# Changing a minibinder against an Hsp90 activator homologue-like domain

This site asks a small helical binder to cover exposed aromatic side chains while also accommodating the charged groups around them. Rings offer nonpolar surface to pack against, whereas carboxylates are costly to bury without hydrogen-bond partners. The target is an Actinomycetes protein containing an Activator of Hsp90 ATPase homologue 1/2-like C-terminal domain.

Target sequence: MTAPDLEVTQVLTASPAAVASAWSSPETIEQWWGPAGFTSTVRELRFTDGGVLDIVMRSPDGAEFSNVYDFQIVDLPSRIEYAHRGSVEWGLSPSRTVVLIASDPRDPKLTRVSWLSYYATDEDRRKHLEESHAEAGARELLGRLESVAASLDRRAVTDKRHDDVERQ

Starting binder, 70 residues: MSREEERRYMKRFLKKAKKYFPESYEEFERRAAELGDEEEILRLFREAKARIIEMARAAGVYSAFLRGLR

Predicted structure:
């Protein structure tokens, strides 16, 4: 595997199962996908090898930017690879991302996520890293992923309590 | 930058903003219409510009947005 143009690794306070589950439905992925301050609406999600995420990202003022991502590999729970198509209309540069997911070695209830970005040209690299602040964006995105995954963990605990009460 | 240069720059910037960030463009036009003083309008413009540039960076459209504005 070639060295990435950007690597962001964080330990998330959420289970590996919840982190993986955060990708699997439009309602969930809308809560964390995209830049800080933006909101998202999924137009299509097929979360599988050869699938797609077609999503509209809305800026804080309400401007809408269509973004389409092609899933190249979905090997849950450990690995997701996708490519952003870019956009000629909006001047968005394409990129490729590899997401690695693993239990944290020190505490298997926590999740280590590595977000690895690859750009095809030096110009694309400069645009993402220097103009669009891709590192800060990835850290913000992982923070929202953590929040969503933590919420999924809490929902699972609540469902277990309901099941326990019904058996009594 | 002279006042006439800044006024021309503002017109070009707002043309781009109308395409990329139409809600911010419309809000600026609405607020500017309530101002009678050009210095107040230019001050409002500088504030709107900063916010629009920040959003353009986050959306990944910064290079395309600024093409032709320098």
């Amino acid at each position: 595997m070639t060295a990435p143009d950007l690597e962001v690794t964080q330990v998330l306070t959420a289970s590996p199962a919840a982190v993986a589950s955060a990708w699997s439905s439009p309602e969930t992925i809308e809560q964390w996908w995209g830049p800080a301050g933006f909101t998202s609406t999924v137009r299509e999600l097929r979360f599988t090898d050869g699938g797609v995420l077609d999503i509209v990202m809305r800026s804080p003022d309400g401007a809408e930017f269509s973004n389409v991502y092609d899933f190249q590999i979905v090997d849950l729970p450990s690995r997701i690879e996708y490519a952003h198509r870019g956009s000629v209309e909006w001047g968005l540069s394409p990129s490729r991302t590899v997401v690695l997911i693993a239990s944290d070695p020190r505490d298997p209830k926590l999740t280590r996520v590595s977000w690895l970005s690859y750009y095809a040209t030096d110009e694309d690299r400069r645009k993402h890293l220097e103009e669009s602040h891709a590192e800060a964006g990835a850290r913000e995105l992982l923070g929202r992923l953590e929040s969503v995954a933590a919420s999924l963990d809490r929902r699972a605990v609540t469902d277990k309590r309901h099941d326990d009460v019904e058996r009594q | 930058m002279s006042r006439e240069e800044e006024r021309r720059y503002m017109k070009r910037f707002l043309k781009k903003a109308k395409k990329y960030f139409p809600e911010s463009y419309e809000e600026f036009e609405r607020r500017a219409a309530e101002l009678g003083d050009e210095e107040e309008i230019l001050r409002l413009f500088r504030e709107a510009k900063a916010r629009i540039i920040e959003m353009a960076r986050a959306a990944g459209v910064y290079s395309a947005f600024l093409r032709g504005l320098r």

All structures and binding effects here are computed, and only experiments could confirm them. Each candidate is made from, and compared with, the parent sequence, meaning the best design up to that point.

## 1. S63→Q

Binder S63, in helix 4, rests against target K127. With glutamine there, the candidate ranks worse and has no dependable docked structure. The longer amide may fit this arrangement less easily than serine, although no new contacts are available to confirm that.

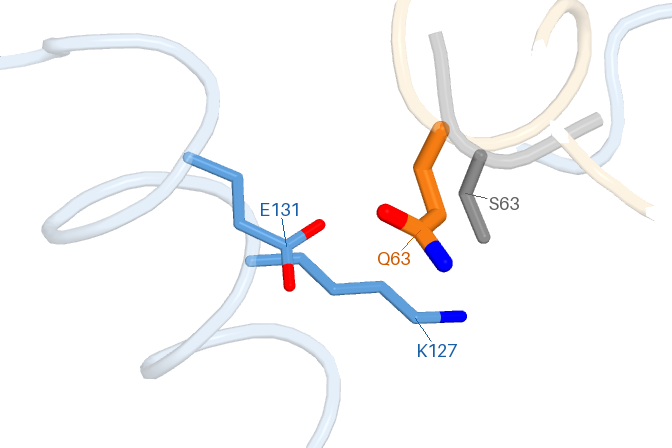
S63→Q beside target K127 and E131, with the old side chain gray, the new one orange and target residues blue. In every panel, a dashed line is a polar contact in that particular model; the text counts only contacts that most of the models share.

## 2. R57→Q

Binder R57, in helix 3, hydrogen-bonds to the backbone of target E131, bonds through its own backbone to S132, and lies against H133. The change is computed to be strongly unfavorable, and the binder's placement becomes uncertain. Glutamine can donate hydrogen bonds, but probably lacks the reach and charge that suit arginine to this acidic stretch.

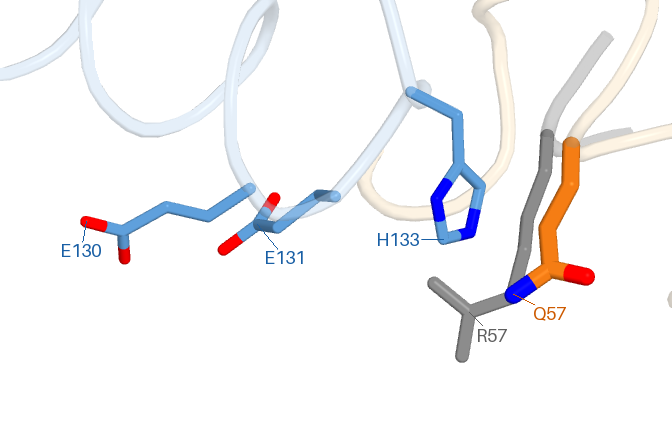
R57→Q with target E130, E131 and H133.

## 3. Y20→E + M55→R + V61→I

Binder Y20 in helix 1 contacts target W90, M55 in helix 3 covers P60 and D61, and V61 in helix 4 meets F65, W90 and L92. Predicted binding is greatly reduced, with no reliable pose. Putting charges at two packing positions could be costly, as could enlarging valine, but their effects cannot be separated.

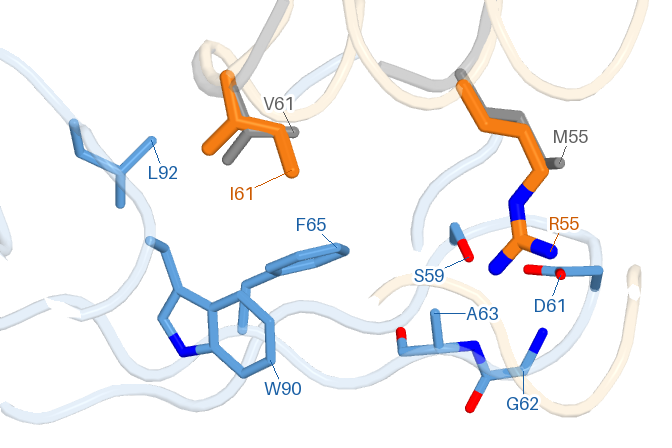
M55→R + V61→I laid onto the parent's pose, near target D61, F65, W90 and L92.

## 4. G60→M + S63→K + A64→R

Binder loop residue G60 grazes target G91, L92 and S132, S63 touches K127, and A64 in helix 4 brushes W90 and G91. Predicted binding is essentially unchanged, so the parent sequence stays.

The binder docks differently: M60 has no persistent partner, K63 lies on target W90, and R64 just reaches S132 and H133. A long side chain at 63 is therefore possible, at least with these companions and in another pose.

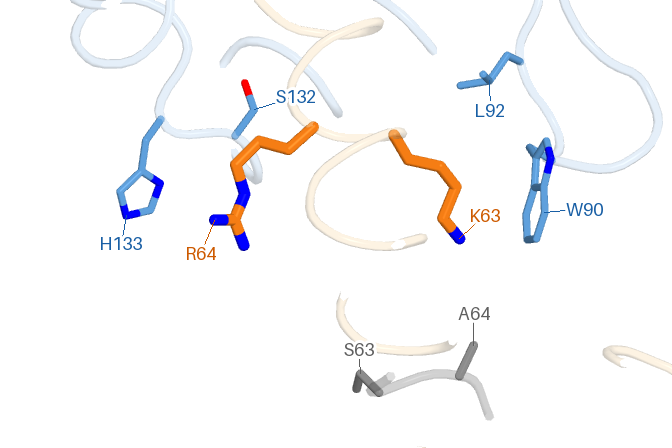
S63→K + A64→R near target W90, L92, S132 and H133, with the old binder laid onto the new pose.

## 5. P22→A + E23→Y

Both positions are in binder helix 2, where P22 has no lasting target contact and E23 leans on target D61. This pair ranks worse and yields no trustworthy complex. Losing proline may loosen the start of the helix, or tyrosine may be awkward beside the target loop.

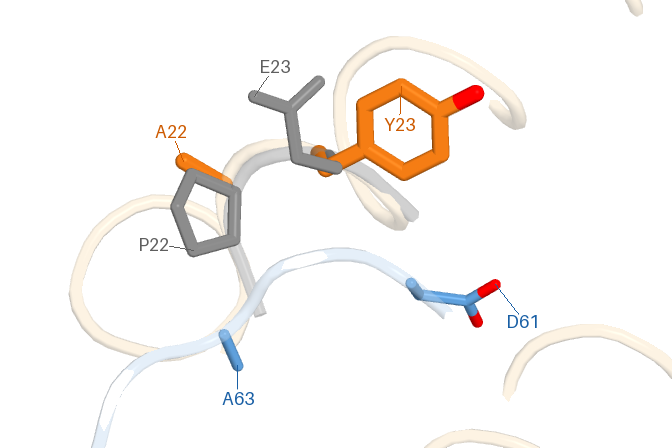
P22→A + E23→Y with target D61 and A63.

## 6. R57→N + S63→P

Binder R57 supplies hydrogen bonds to target E131 and S132, while S63 sits against K127. The candidate ranks far worse, and its docking is unresolved. Asparagine is even shorter than glutamine, and proline can distort a helix. Since replacing R57 alone is already damaging, proline's share is unknown.

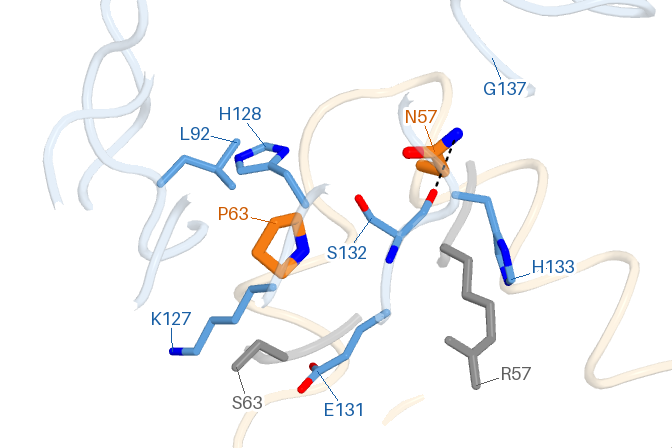
R57→N + S63→P with target K127, E131, S132 and H133.

## 7. E38→D + R67→K

Binder E38, in helix 3, makes no regular contact with the target, and loop residue R67 sits near the like charge of target K127. Predicted binding is improved, and this becomes the parent sequence.

Neither D38 nor K67 holds a steady contact. Lysine is still positive, but the close approach to K127 is gone, which may ease repulsion. A contribution from D38 cannot be excluded.

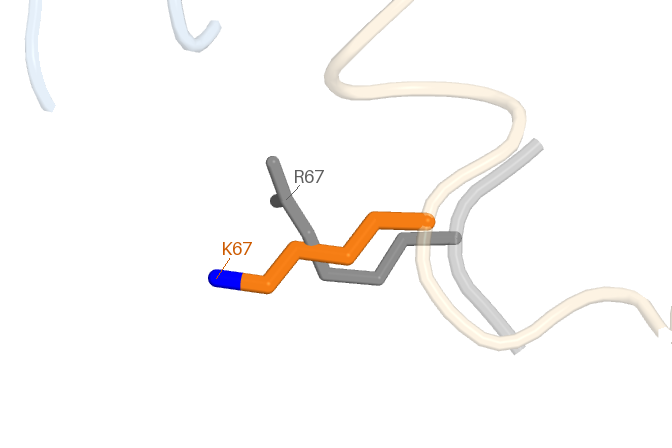
R67→K, with no target residue close enough to be drawn.

## 8. E23→Y + V61→T + S63→T

In the new parent sequence, binder E23 only skims target D61 and G62, V61 contacts F65, W90 and L92, and S63 meets K127. Together the changes are computed to be highly unfavorable, leaving no credible pose. Threonine keeps valine's shape but brings a hydroxyl to a nonpolar patch, a plausible penalty. However, Y23 also appears in unfavorable candidate 5, and T63 adds branching within a helix.

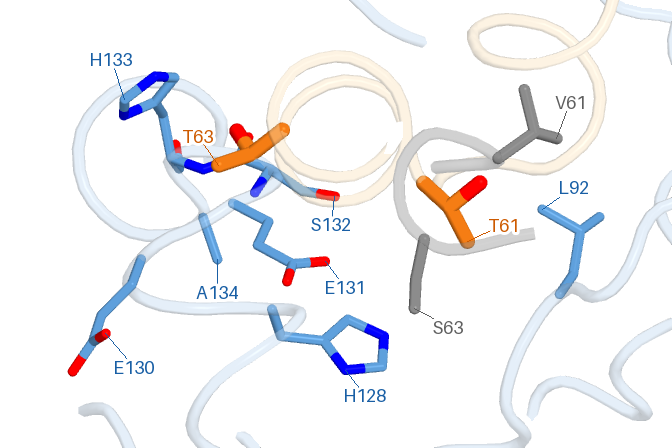
V61→T + S63→T laid onto the parent's pose, near target L92, E131, S132 and H133.

## 9. A58→M

Binder A58, in helix 3, nestles against target P35 and F38. Methionine ranks worse. It keeps those partners and also reaches target A36, so wider contact does not bring better predicted binding. Alanine may already fill the space well, leaving a flexible chain to be ordered for little return.

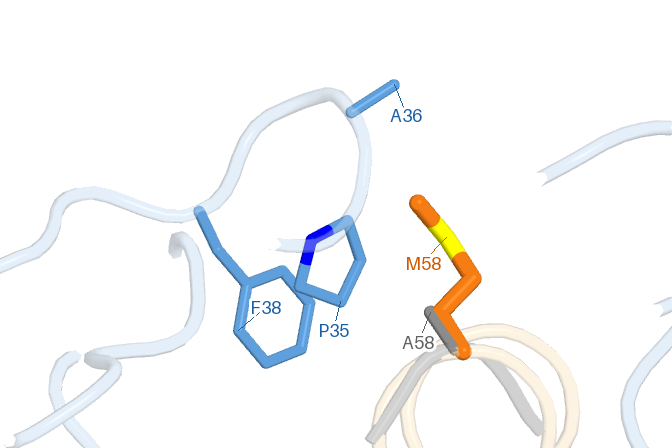
A58→M with target P35, A36 and F38.

## 10. F21→L + A59→K

Binder loop residue F21 lies on target A63 and F65, and A59 in helix 3 faces F38 and F65. Predicted binding is sharply reduced, and no well-defined complex emerges. Leucine gives up an aromatic face, while lysine brings bulk and charge between target rings. Either could disturb the packing around F65.

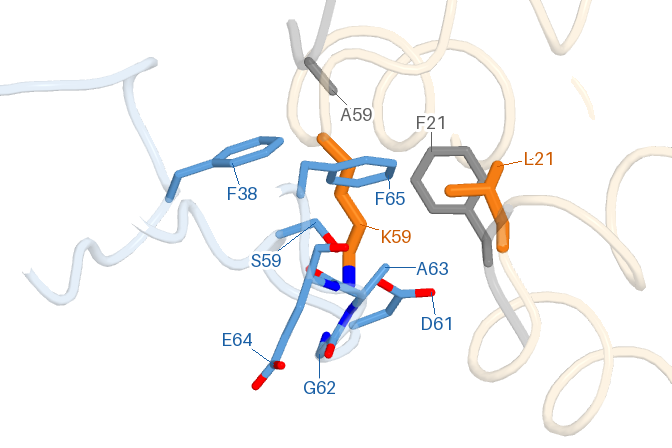
F21→L + A59→K laid onto the parent's pose, near target F38, A63 and F65.

## 11. L69→V

L69, in the binder's C-terminal tail, has no sustained contact with the target. The change is computed to be favorable and is carried forward with D38 and K67. V69 has no sustained contact either, so the interface offers no explanation for the gain.

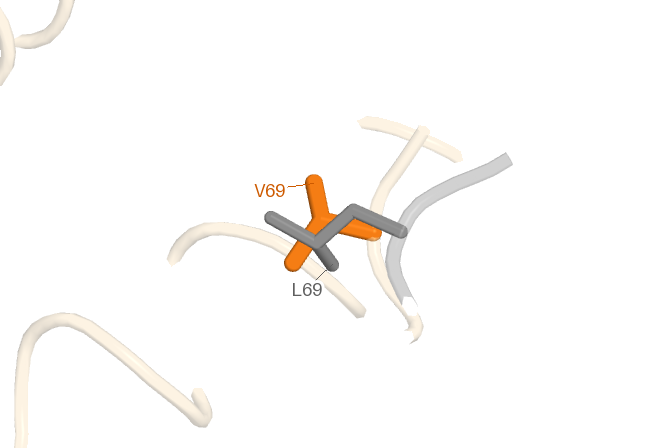
L69→V, with no target residue near enough to be shown.

## 12. E23→A + E26→A + A48→I

Binder E23 lightly touches target D61, while E26 in helix 2 and A48 in helix 3 have no regular target partners. The candidate ranks better, and all three changes enter the parent sequence.

A23 now settles against D61, whereas A26 and I48 remain without steady contacts. Removing a carboxylate next to an aspartate plausibly helps, and alanine suits a helix. The other changes might act through overall charge or the binder's own packing, so none gets sole credit.

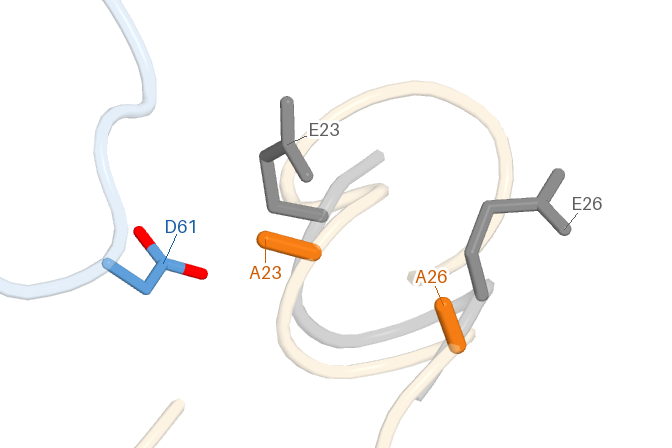
E23→A + E26→A with target D61.

## 13. S24→G + A59→I

Binder S24, in helix 2, hydrogen-bonds to target D61 through both backbone and side chain, and A59 contacts F38 and F65. This combination ranks much worse, with no convincing placement on the target. Glycine removes the hydroxyl and can weaken the helix. Isoleucine, like lysine earlier, may be too large at 59, though neither is tested alone.

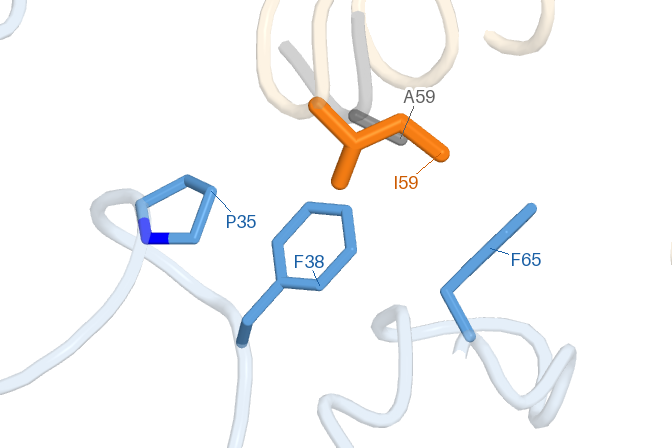
A59→I with target P35, F38 and F65.

## 14. V61→L + S63→F

In the current parent sequence, binder V61 contacts target F65 and W90, and S63 now hydrogen-bonds to E131 through its backbone and hydroxyl. The pair is computed to be very unfavorable, and the binding mode cannot be assigned. Phenylalanine cannot replace the hydroxyl's bond, and leucine, although nonpolar, may be the wrong shape for valine's place.

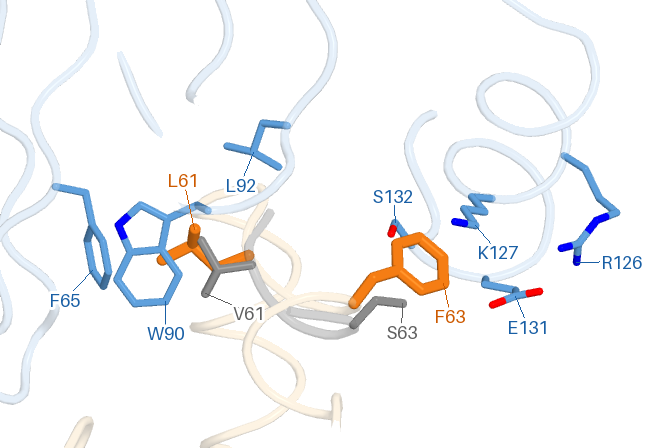
V61→L + S63→F with target F65, W90, K127 and E131.

## 15. Y20→V + R57→H + V61→F

Binder Y20 rests on target W90, R57 engages E131 and S132, and V61 sits against F65 and W90. Predicted binding is heavily reduced, without a dependable pose. Both contacts with W90 are reshaped, one side chain shrinking and the other growing. Histidine also lacks arginine's reach, which might account for the loss by itself.

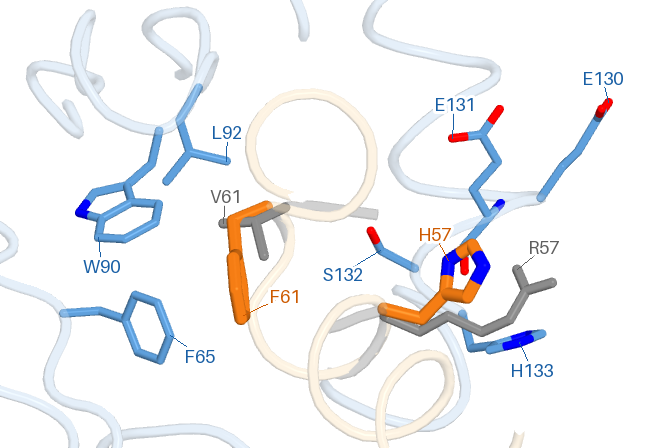
R57→H + V61→F with target F65, W90, E131 and S132.

## 16. R57→G + G60→L + Y62→H

Binder R57 hydrogen-bonds to target E131 and S132, G60 brushes L92 and S132, and Y62 in helix 4 lies against E131. The candidate ranks far worse and cannot be docked with certainty. Deleting the arginine side chain is a likely cause, given candidate 2. Leucine may also restrict the turn at 60, although methionine is accommodated there in candidate 4's different pose.

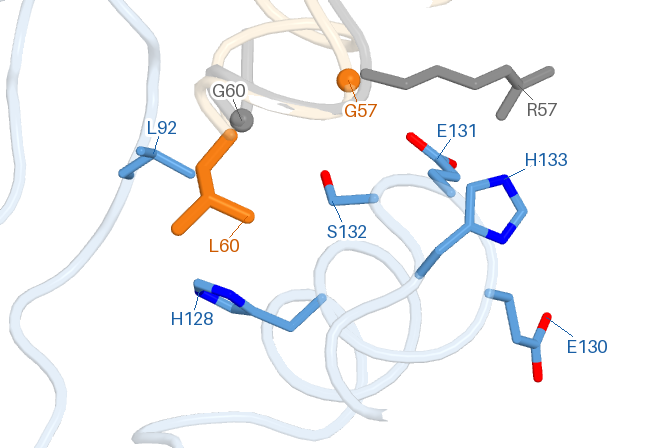
R57→G + G60→L with target L92, E131, S132 and H133.

## The resulting design and what the predictions favor

The best design overall is candidate 12, carrying E23→A + E26→A + E38→D + A48→I + R67→K + L69→V. It ranks far better than the start, and its interface is predicted with confidence.

Final binder: MSREEERRYMKRFLKKAKKYFPASYAEFERRAAELGDDEEILRLFREIKARIIEMARAAGVYSAFLKGVR

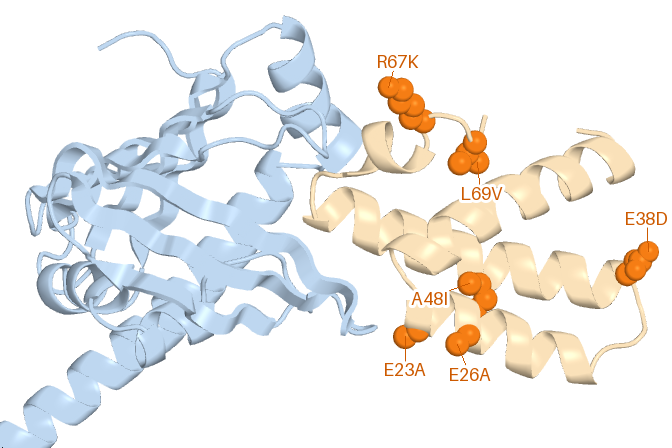
The whole final complex, with the target pale blue, the binder pale orange and side chains that differ from the start as orange spheres.

The predictions favor preserving the central contacts and adjusting the periphery. On the polar side, they favor arginine at binder 57 for target E131 and S132, and every candidate replacing it ranks far worse. Serines at binder 24 and 63 offer small hydrogen-bonding groups to target D61 and E131 respectively, with binder Y62 also lying against E131.

On the nonpolar side, the favored design places aromatic Y20 and small A64 on target W90, F21 on target A63 and F65, and M55 across target S59, P60 and D61. Compact side chains meet the target's rings: A58 at P35 and F38, A59 at F38 and F65, and V61 at F65 and W90. Only the preferences at 57, 58 and 63 among these positions rest on single changes; the others are inferred from contacts and combinations.

At the edges, the predictions lean toward alanine at binder 23, beside target D61, and toward keeping the charge at binder 67 clear of target K127. They argue against shortening R57, enlarging A58, or bringing bulk or polarity into the close packing at binder 59 and 61.